# Shaping a nanobody against the acetylase RimI

The target is ribosomal protein S18 acetylase RimI from Bacteroidota: MEQLKRTTSTDSNFKSMVTLLDADLAERDGDDNAFYAQFNGIVHLKYCVVYYIDNLPVGCGAFKPFNETTIEVKRMFILPSHRGKSIASKVLNELELWAKELNYYSSVLETGLRQPEAIALYKKNGYTIIPNYPPYEKMENSVCFNKLL

The starting nanobody is: QVQLQESGGGLVQPGGSLRLSCAASGFTIILRIISWVRQAPGEGREWVSYIVPLLNITYYADSVKGRFTIARDNVKNTLYLLMDSLKSDDTAVYYCARELSVQFNLDALKGIDVWGQGTQVTVSS

The predicted pose of the binder on its target:
Amino acid sequence: MEQLKRTTSTDSNFKSMVTLLDADLAERDGDDNAFYAQFNGIVHLKYCVVYYIDNLPVGCGAFKPFNETTIEVKRMFILPSHRGKSIASKVLNELELWAKELNYYSSVLETGLRQPEAIALYKKNGYTIIPNYPPYEKMENSVCFNKLL
Amino acid sequence: QVQLQESGGGLVQPGGSLRLSCAASGFTIILRIISWVRQAPGEGREWVSYIVPLLNITYYADSVKGRFTIARDNVKNTLYLLMDSLKSDDTAVYYCARELSVQFNLDALKGIDVWGQGTQVTVSS
């Protein structure tokens, strides 16, 4: 049985999944880890989603305000299970719905050029590439996306 | 240097038991997702089980559910696969593997960044 839970960054399952994500990203980001880590903290994230299958947390994501009309999607993470279930898309869709309920009109995000699975996910979900927004302007391995909600 | 080393394979009769070990070095298993994957002769690789220590999650393929148990020793940084009620179709090379945390609907095997060398398990009368 699949469930989506809207929560905050104080949720223990959300924190644990982000810890797993951070360990993986630290190895993948290499020399850039210190830069990305300063912008990927979870303290004070008020808009978090955890996805459950059979009462087990298997995915998460969050957003934060980017400006008065735009959110930034953060902390997307999915456990390696149940191939083809589109869990990441379901988490993303819930975040977007939540943002619309709060009167945001667009969504931005940053991901790594060397994360083709993330790039494919966002393109599948209607995101388009835009010029890198601050602080990623000089980061050659970052790609930024936007979607009108 | 990130490494995984399996041991404990061998020959066993049907109905028997074995314990496989997977010793990790260069990273801590507590902060990662670790899988057991097997490959039978002439077959593709099949996910058997995985563990997410931080979430206290274990997953077992239907073919081994109730017979196999993943366990860990955090002090030794080692995982175990406890195999009971072994059948002839459990004969395979068993691999310990580390999963990438960022995996969006990909084939699980494509989400593995570190493989062990494998240990042979043979179930034969």

Residues are numbered sequentially along each chain, not by an antibody scheme. The site on RimI includes a helix bearing Leu20 and the acidic Asp24 and Glu27, and a largely nonpolar loop running from Met76 to His82. All structures and effects on binding described here come from computation, with no experiment behind them. Each design mutates the best sequence so far, called the working design.

## 1. S101T

Ser101, in the binder's CDR3, hydrogen-bonds to the backbone of target Leu20, lies against Asp24 and Phe77, and bonds to Asp24 through its own backbone. What does an added methyl group do?

Prediction: The design ranks about the same, so serine stays. Threonine keeps those contacts, adds packing against target Leu20 and Leu21, and makes another hydrogen bond to Asp24, apparently without net benefit.

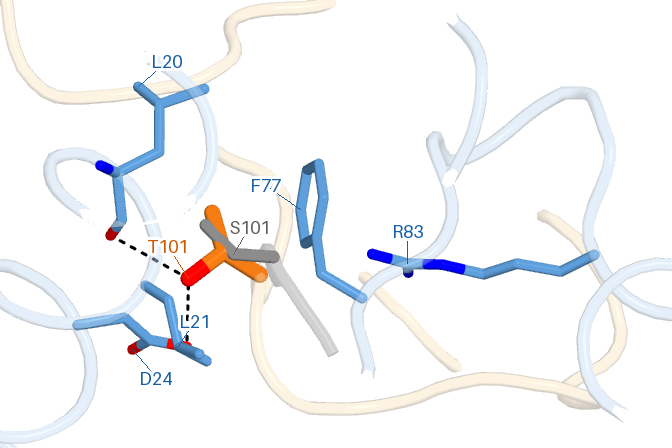
S101T beside target Leu20, Asp24 and Phe77, with the old side chain gray, the new one orange and target residues blue. Each close-up shows one of several predicted models, with close polar atoms joined by dashes; some don't hold up in repeat predictions, and the text doesn't count them.

## 2. R32N

Arg32 in CDR1 forms a salt bridge with target Glu27 and hydrogen-bonds to the backbone of Ala23, packing against both. How does a short, neutral amide compare?

Prediction: It ranks lower. The complex cannot be modelled reliably, but asparagine probably lacks the reach and charge to pair with Glu27.

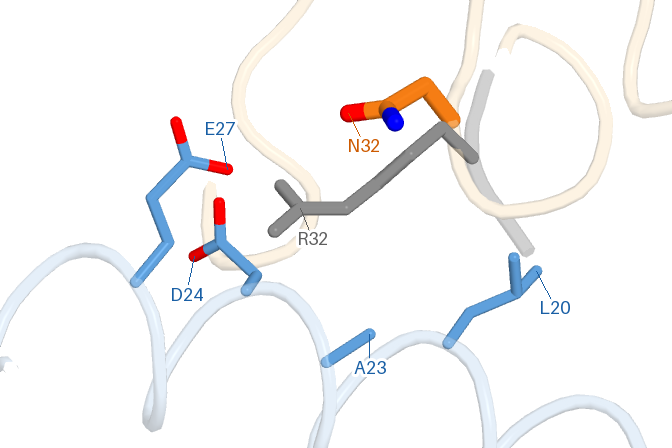
R32N near target Ala23, Asp24 and Glu27.

## 3. V52Y and S101R

Val52 in CDR2 rests on target Leu20 and Leu79, while binder Ser101 sits among target Leu20, Asp24 and Phe77. What happens when both grow?

Prediction: A weaker binder is expected. Its placement is uncertain; crowding around Leu20 is plausible, though either mutation could be responsible.

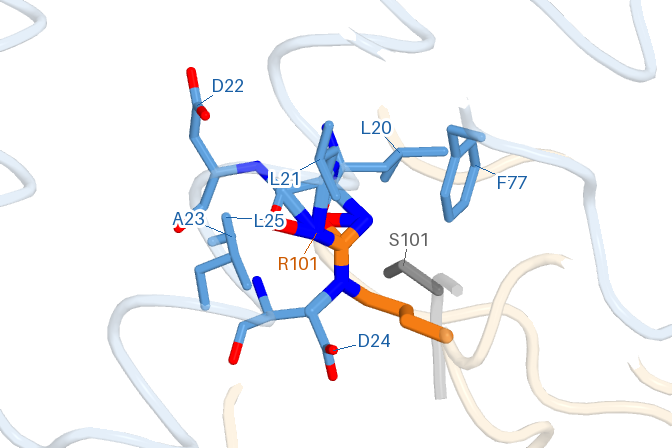
S101R among target Leu20, Asp24 and Phe77.

## 4. I57P and L106Y

Ile57 in CDR2 meets target Leu56 and Pro57, whereas Leu106 in CDR3 only grazes target Arg83. How do a proline and an aromatic ring fare here?

Prediction: The pair ranks lower and yields no dependable structure. Proline may distort CDR2, or tyrosine may fit poorly; their effects cannot be separated.

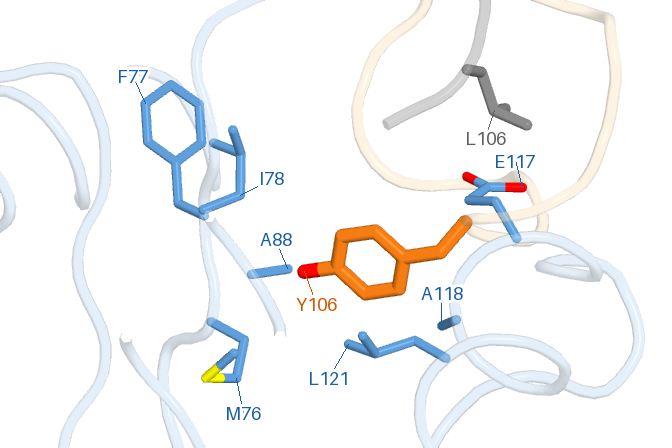
L106Y laid onto the working design's pose, with target Met76, Ile78 and Glu117.

## 5. R98N

Arg98 in CDR3 also forms a salt bridge with target Glu27. What follows from putting asparagine here?

Prediction: This design is expected to bind more weakly. No clear binding geometry emerges, but losing the charge pair is a likely cause, suggesting that binder Arg32 cannot fully compensate.

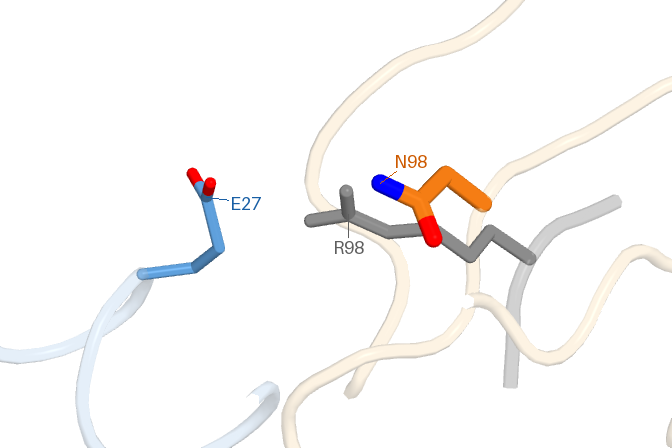
R98N beside target Glu27.

## 6. R32E

Binder Arg32 faces target Ala23 and Glu27. What does reversing its charge do?

Prediction: Glutamate ranks lower. Its contacts cannot be read with confidence, although repulsion from target Asp24 and Glu27 would plausibly add to the loss of the salt bridge.

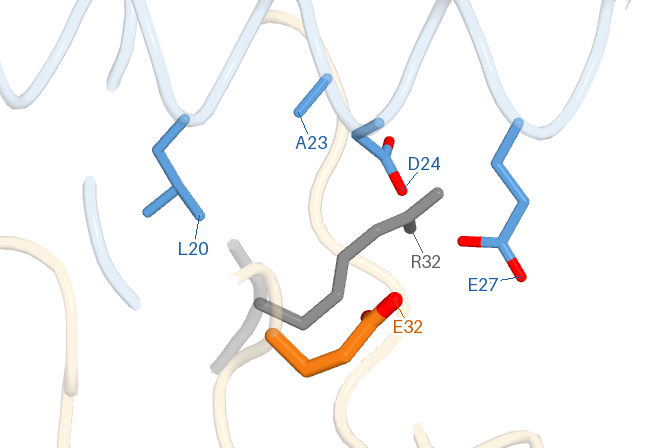
R32E near target Ala23, Asp24 and Glu27.

## 7. I33W and L106R

Ile33 in CDR1 lies against target Leu79 and Pro80, and binder Leu106 brushes target Arg83. How does the interface respond to a large ring and a new positive charge?

Prediction: The design ranks lower, with no trustworthy model of the complex. Tryptophan might be too bulky for the target loop, but the arginine could equally be at fault.

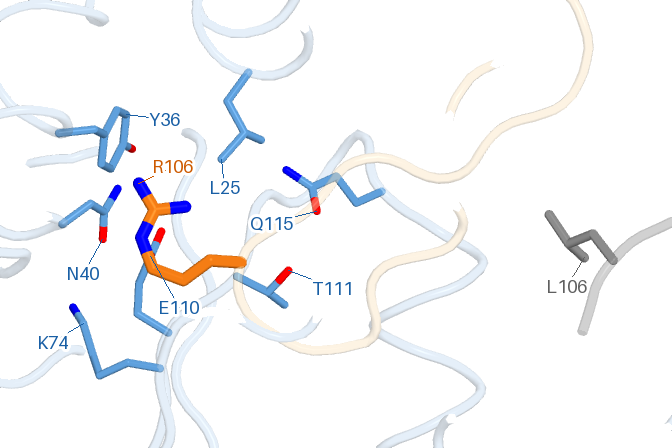
L106R overlaid on the working design's pose, with target Tyr36, Lys74 and Glu110.

## 8. Q103D

Gln103 in CDR3 makes only marginal contact with target Ile78. What does a shorter, acidic side chain bring?

Prediction: The ranking is essentially unchanged. Aspartate also just skims Ile78, which may be why the swap matters little. The starting sequence remains the working design.

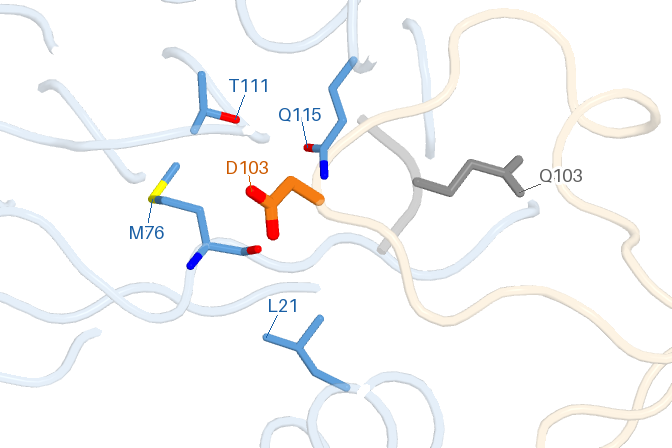
Q103D near target Met76, Thr111 and Gln115, with the old binder laid onto the new pose.

## 9. A108L

Ala108 in CDR3 hardly reaches target Arg83. What is the effect of a longer hydrophobic side chain?

Prediction: A stronger binder is expected, and A108L enters the working design. Leucine settles against target Pro80 and Ser81. Binder Ile33 now meets target Phe77, and the backbones of binder Leu100 and Gln103 hydrogen-bond to target Arg83. Leucine probably covers loop surface that alanine leaves open.

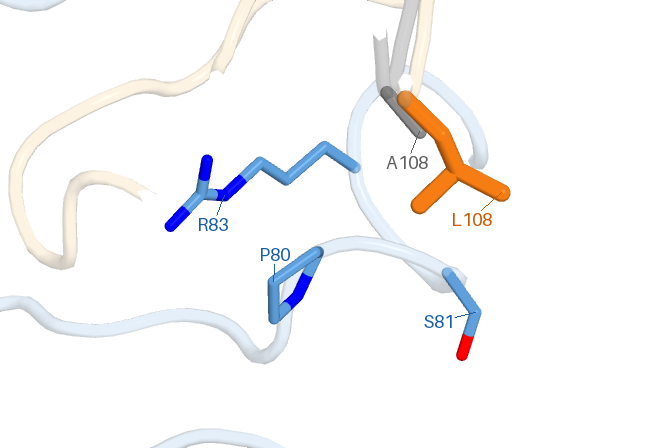
A108L beside target Pro80, Ser81 and Arg83.

## 10. L108N

Binder Leu108 now covers target Pro80 and Ser81. How does a polar residue of similar size compare?

Prediction: Asparagine ranks lower, so leucine stays. It makes only faint contact with those residues, and binder Ile33 loses target Phe77, although some packing appears elsewhere. An amide is probably a poorer partner for proline's nonpolar ring.

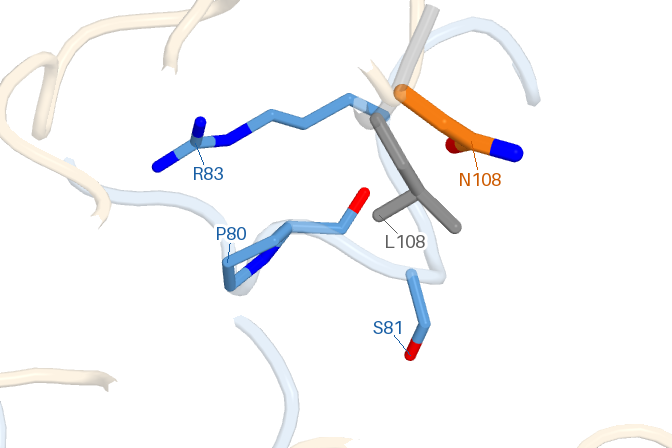
L108N beside target Pro80, Ser81 and Arg83.

## 11. Y59S and Q103E

In the working design, Tyr59 of CDR2 leans on target Leu79 and His82. Binder Gln103 touches target Arg83 and Glu117, with a backbone hydrogen bond to the former. What comes of trimming one and making the other acidic?

Prediction: The design ranks higher, and both mutations carry forward. Ser59 has no consistent target contact, while Glu103 lies against target Met76 and Ala118 and hydrogen-bonds to Thr111. Binder Trp47 and Leu108 pick up target His82, and binder Tyr50 shifts its hydrogen bond from target Ser81 to the Pro80 backbone. Glutamate may reach a partner that the shorter aspartate cannot, but neither mutation is tested alone, so neither earns sole credit.

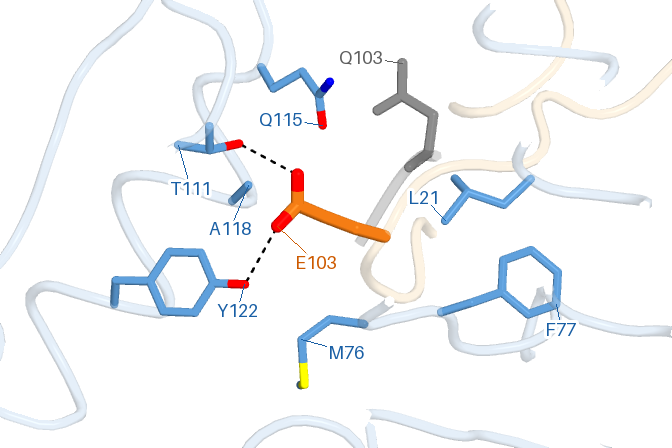
Q103E among target Met76, Thr111 and Ala118, with the old binder laid onto the new pose.

## 12. R32H

Binder Arg32 now forms salt bridges with both target Asp24 and Glu27 while holding the Ala23 backbone. What does histidine do in its place?

Prediction: Weaker binding is expected, and arginine is kept. His32 still touches Ala23 but loses the hydrogen bond and salt bridges. Together with the asparagine and glutamate results, this suggests a need for length and positive charge.

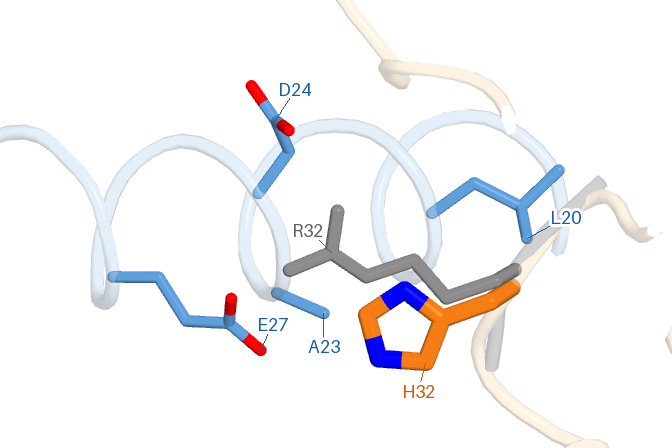
R32H near target Ala23, Asp24 and Glu27.

## 13. L108H

Binder Leu108 spans target Pro80, Ser81 and His82. How does a polar ring suit this surface?

Prediction: Histidine ranks lower and is set aside. Of those contacts it retains only Pro80, and binder Trp47 loses target His82. As with asparagine, the loop seems to prefer leucine's branched hydrocarbon.

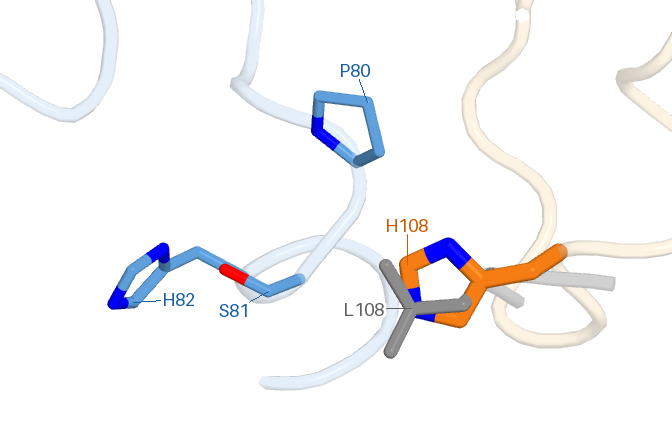
L108H beside target Pro80, Ser81 and His82.

## 14. L100R

Leu100 in CDR3 sits just within reach of target Asp24 and Arg28. What happens when a positive charge joins this mixed neighborhood?

Prediction: The design ranks higher, and L100R joins the working design. Arginine's own contacts do not explain this, since it lies near the like-charged target Arg28. The benefit may be indirect: binder Glu103 gains a backbone-to-backbone hydrogen bond with target Ile78, and binder Phe104 adds packing against target Met76 and Tyr122, although binder Trp47 and Ser101 lose some packing.

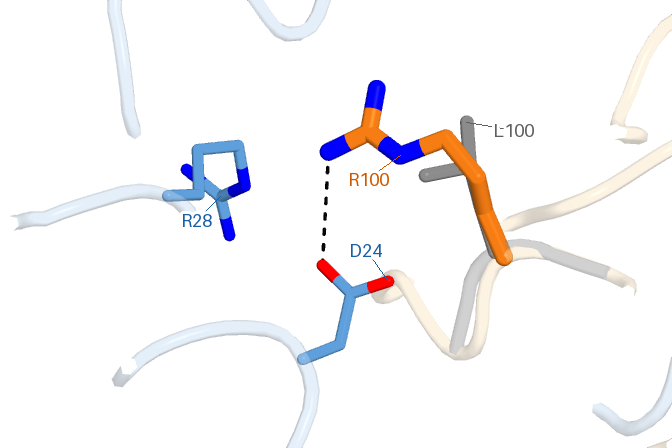
L100R near target Asp24 and Arg28.

## 15. V52W and R98H

Binder Val52 still rests on target Leu20 and Leu79, and binder Arg98 pairs with target Glu27. What results from placing rings at both positions?

Prediction: This design is expected to be a far weaker binder and is not kept. It cannot be placed reliably on the target. Crowding by tryptophan and a lost salt bridge both fit earlier results, but their shares are unknown.

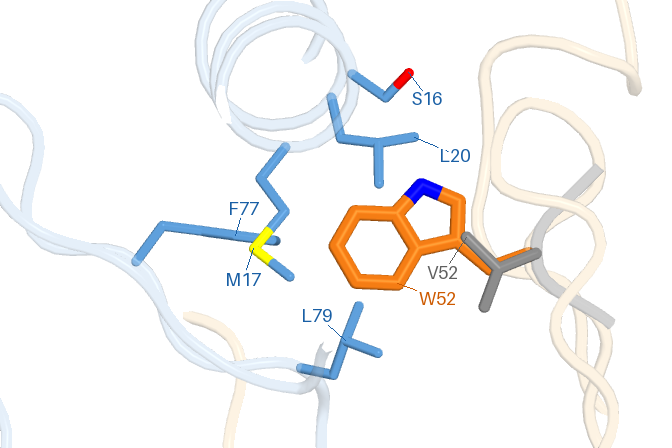
V52W laid onto the working design's pose, with target Met17, Leu20 and Leu79.

## What the target wants

The best design combines Y59S, L100R, Q103E and A108L, and it ranks far higher than the start, with a confidently modelled interface: QVQLQESGGGLVQPGGSLRLSCAASGFTIILRIISWVRQAPGEGREWVSYIVPLLNITSYADSVKGRFTIARDNVKNTLYLLMDSLKSDDTAVYYCARERSVEFNLDLLKGIDVWGQGTQVTVSS

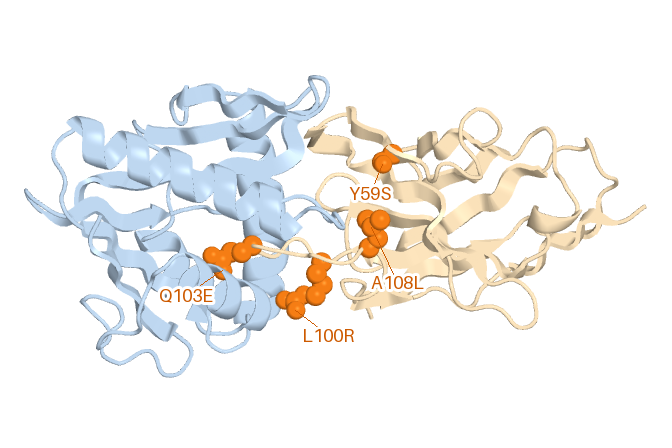
The final complex, with the target pale blue, the binder pale orange and side chains that differ from the start as orange spheres.

At the target's acidic helix, the predictions favor long, positive side chains at binder positions 32 and 98, both paired with target Glu27. Nearby, a small hydroxyl residue at binder position 101, serine or threonine, bonds to the backbone of target Leu20.

Much of the remaining modelled interface is nonpolar. Binder Val52, Leu54 and Leu55 cover the patch around target Met17, Leu20 and Leu79, while binder Phe104 nestles among target Met76, Ile78, Leu121 and Tyr122, though only Val52 of these is varied here. Against target Pro80, binder position 108 does better with leucine than with alanine, asparagine or histidine.

Binder Glu103 ends up hydrogen-bonded to target Thr111 and Tyr122, but its support comes only in combination with Ser59. Binder Arg100 is favored for reasons that remain unclear.

The predictions argue against replacing the arginines at binder positions 32 and 98, or putting a polar residue at 108. More tentatively, because the evidence comes from paired mutations, they disfavor bulky replacements at 33, 52, 101 and 106, and proline at 57.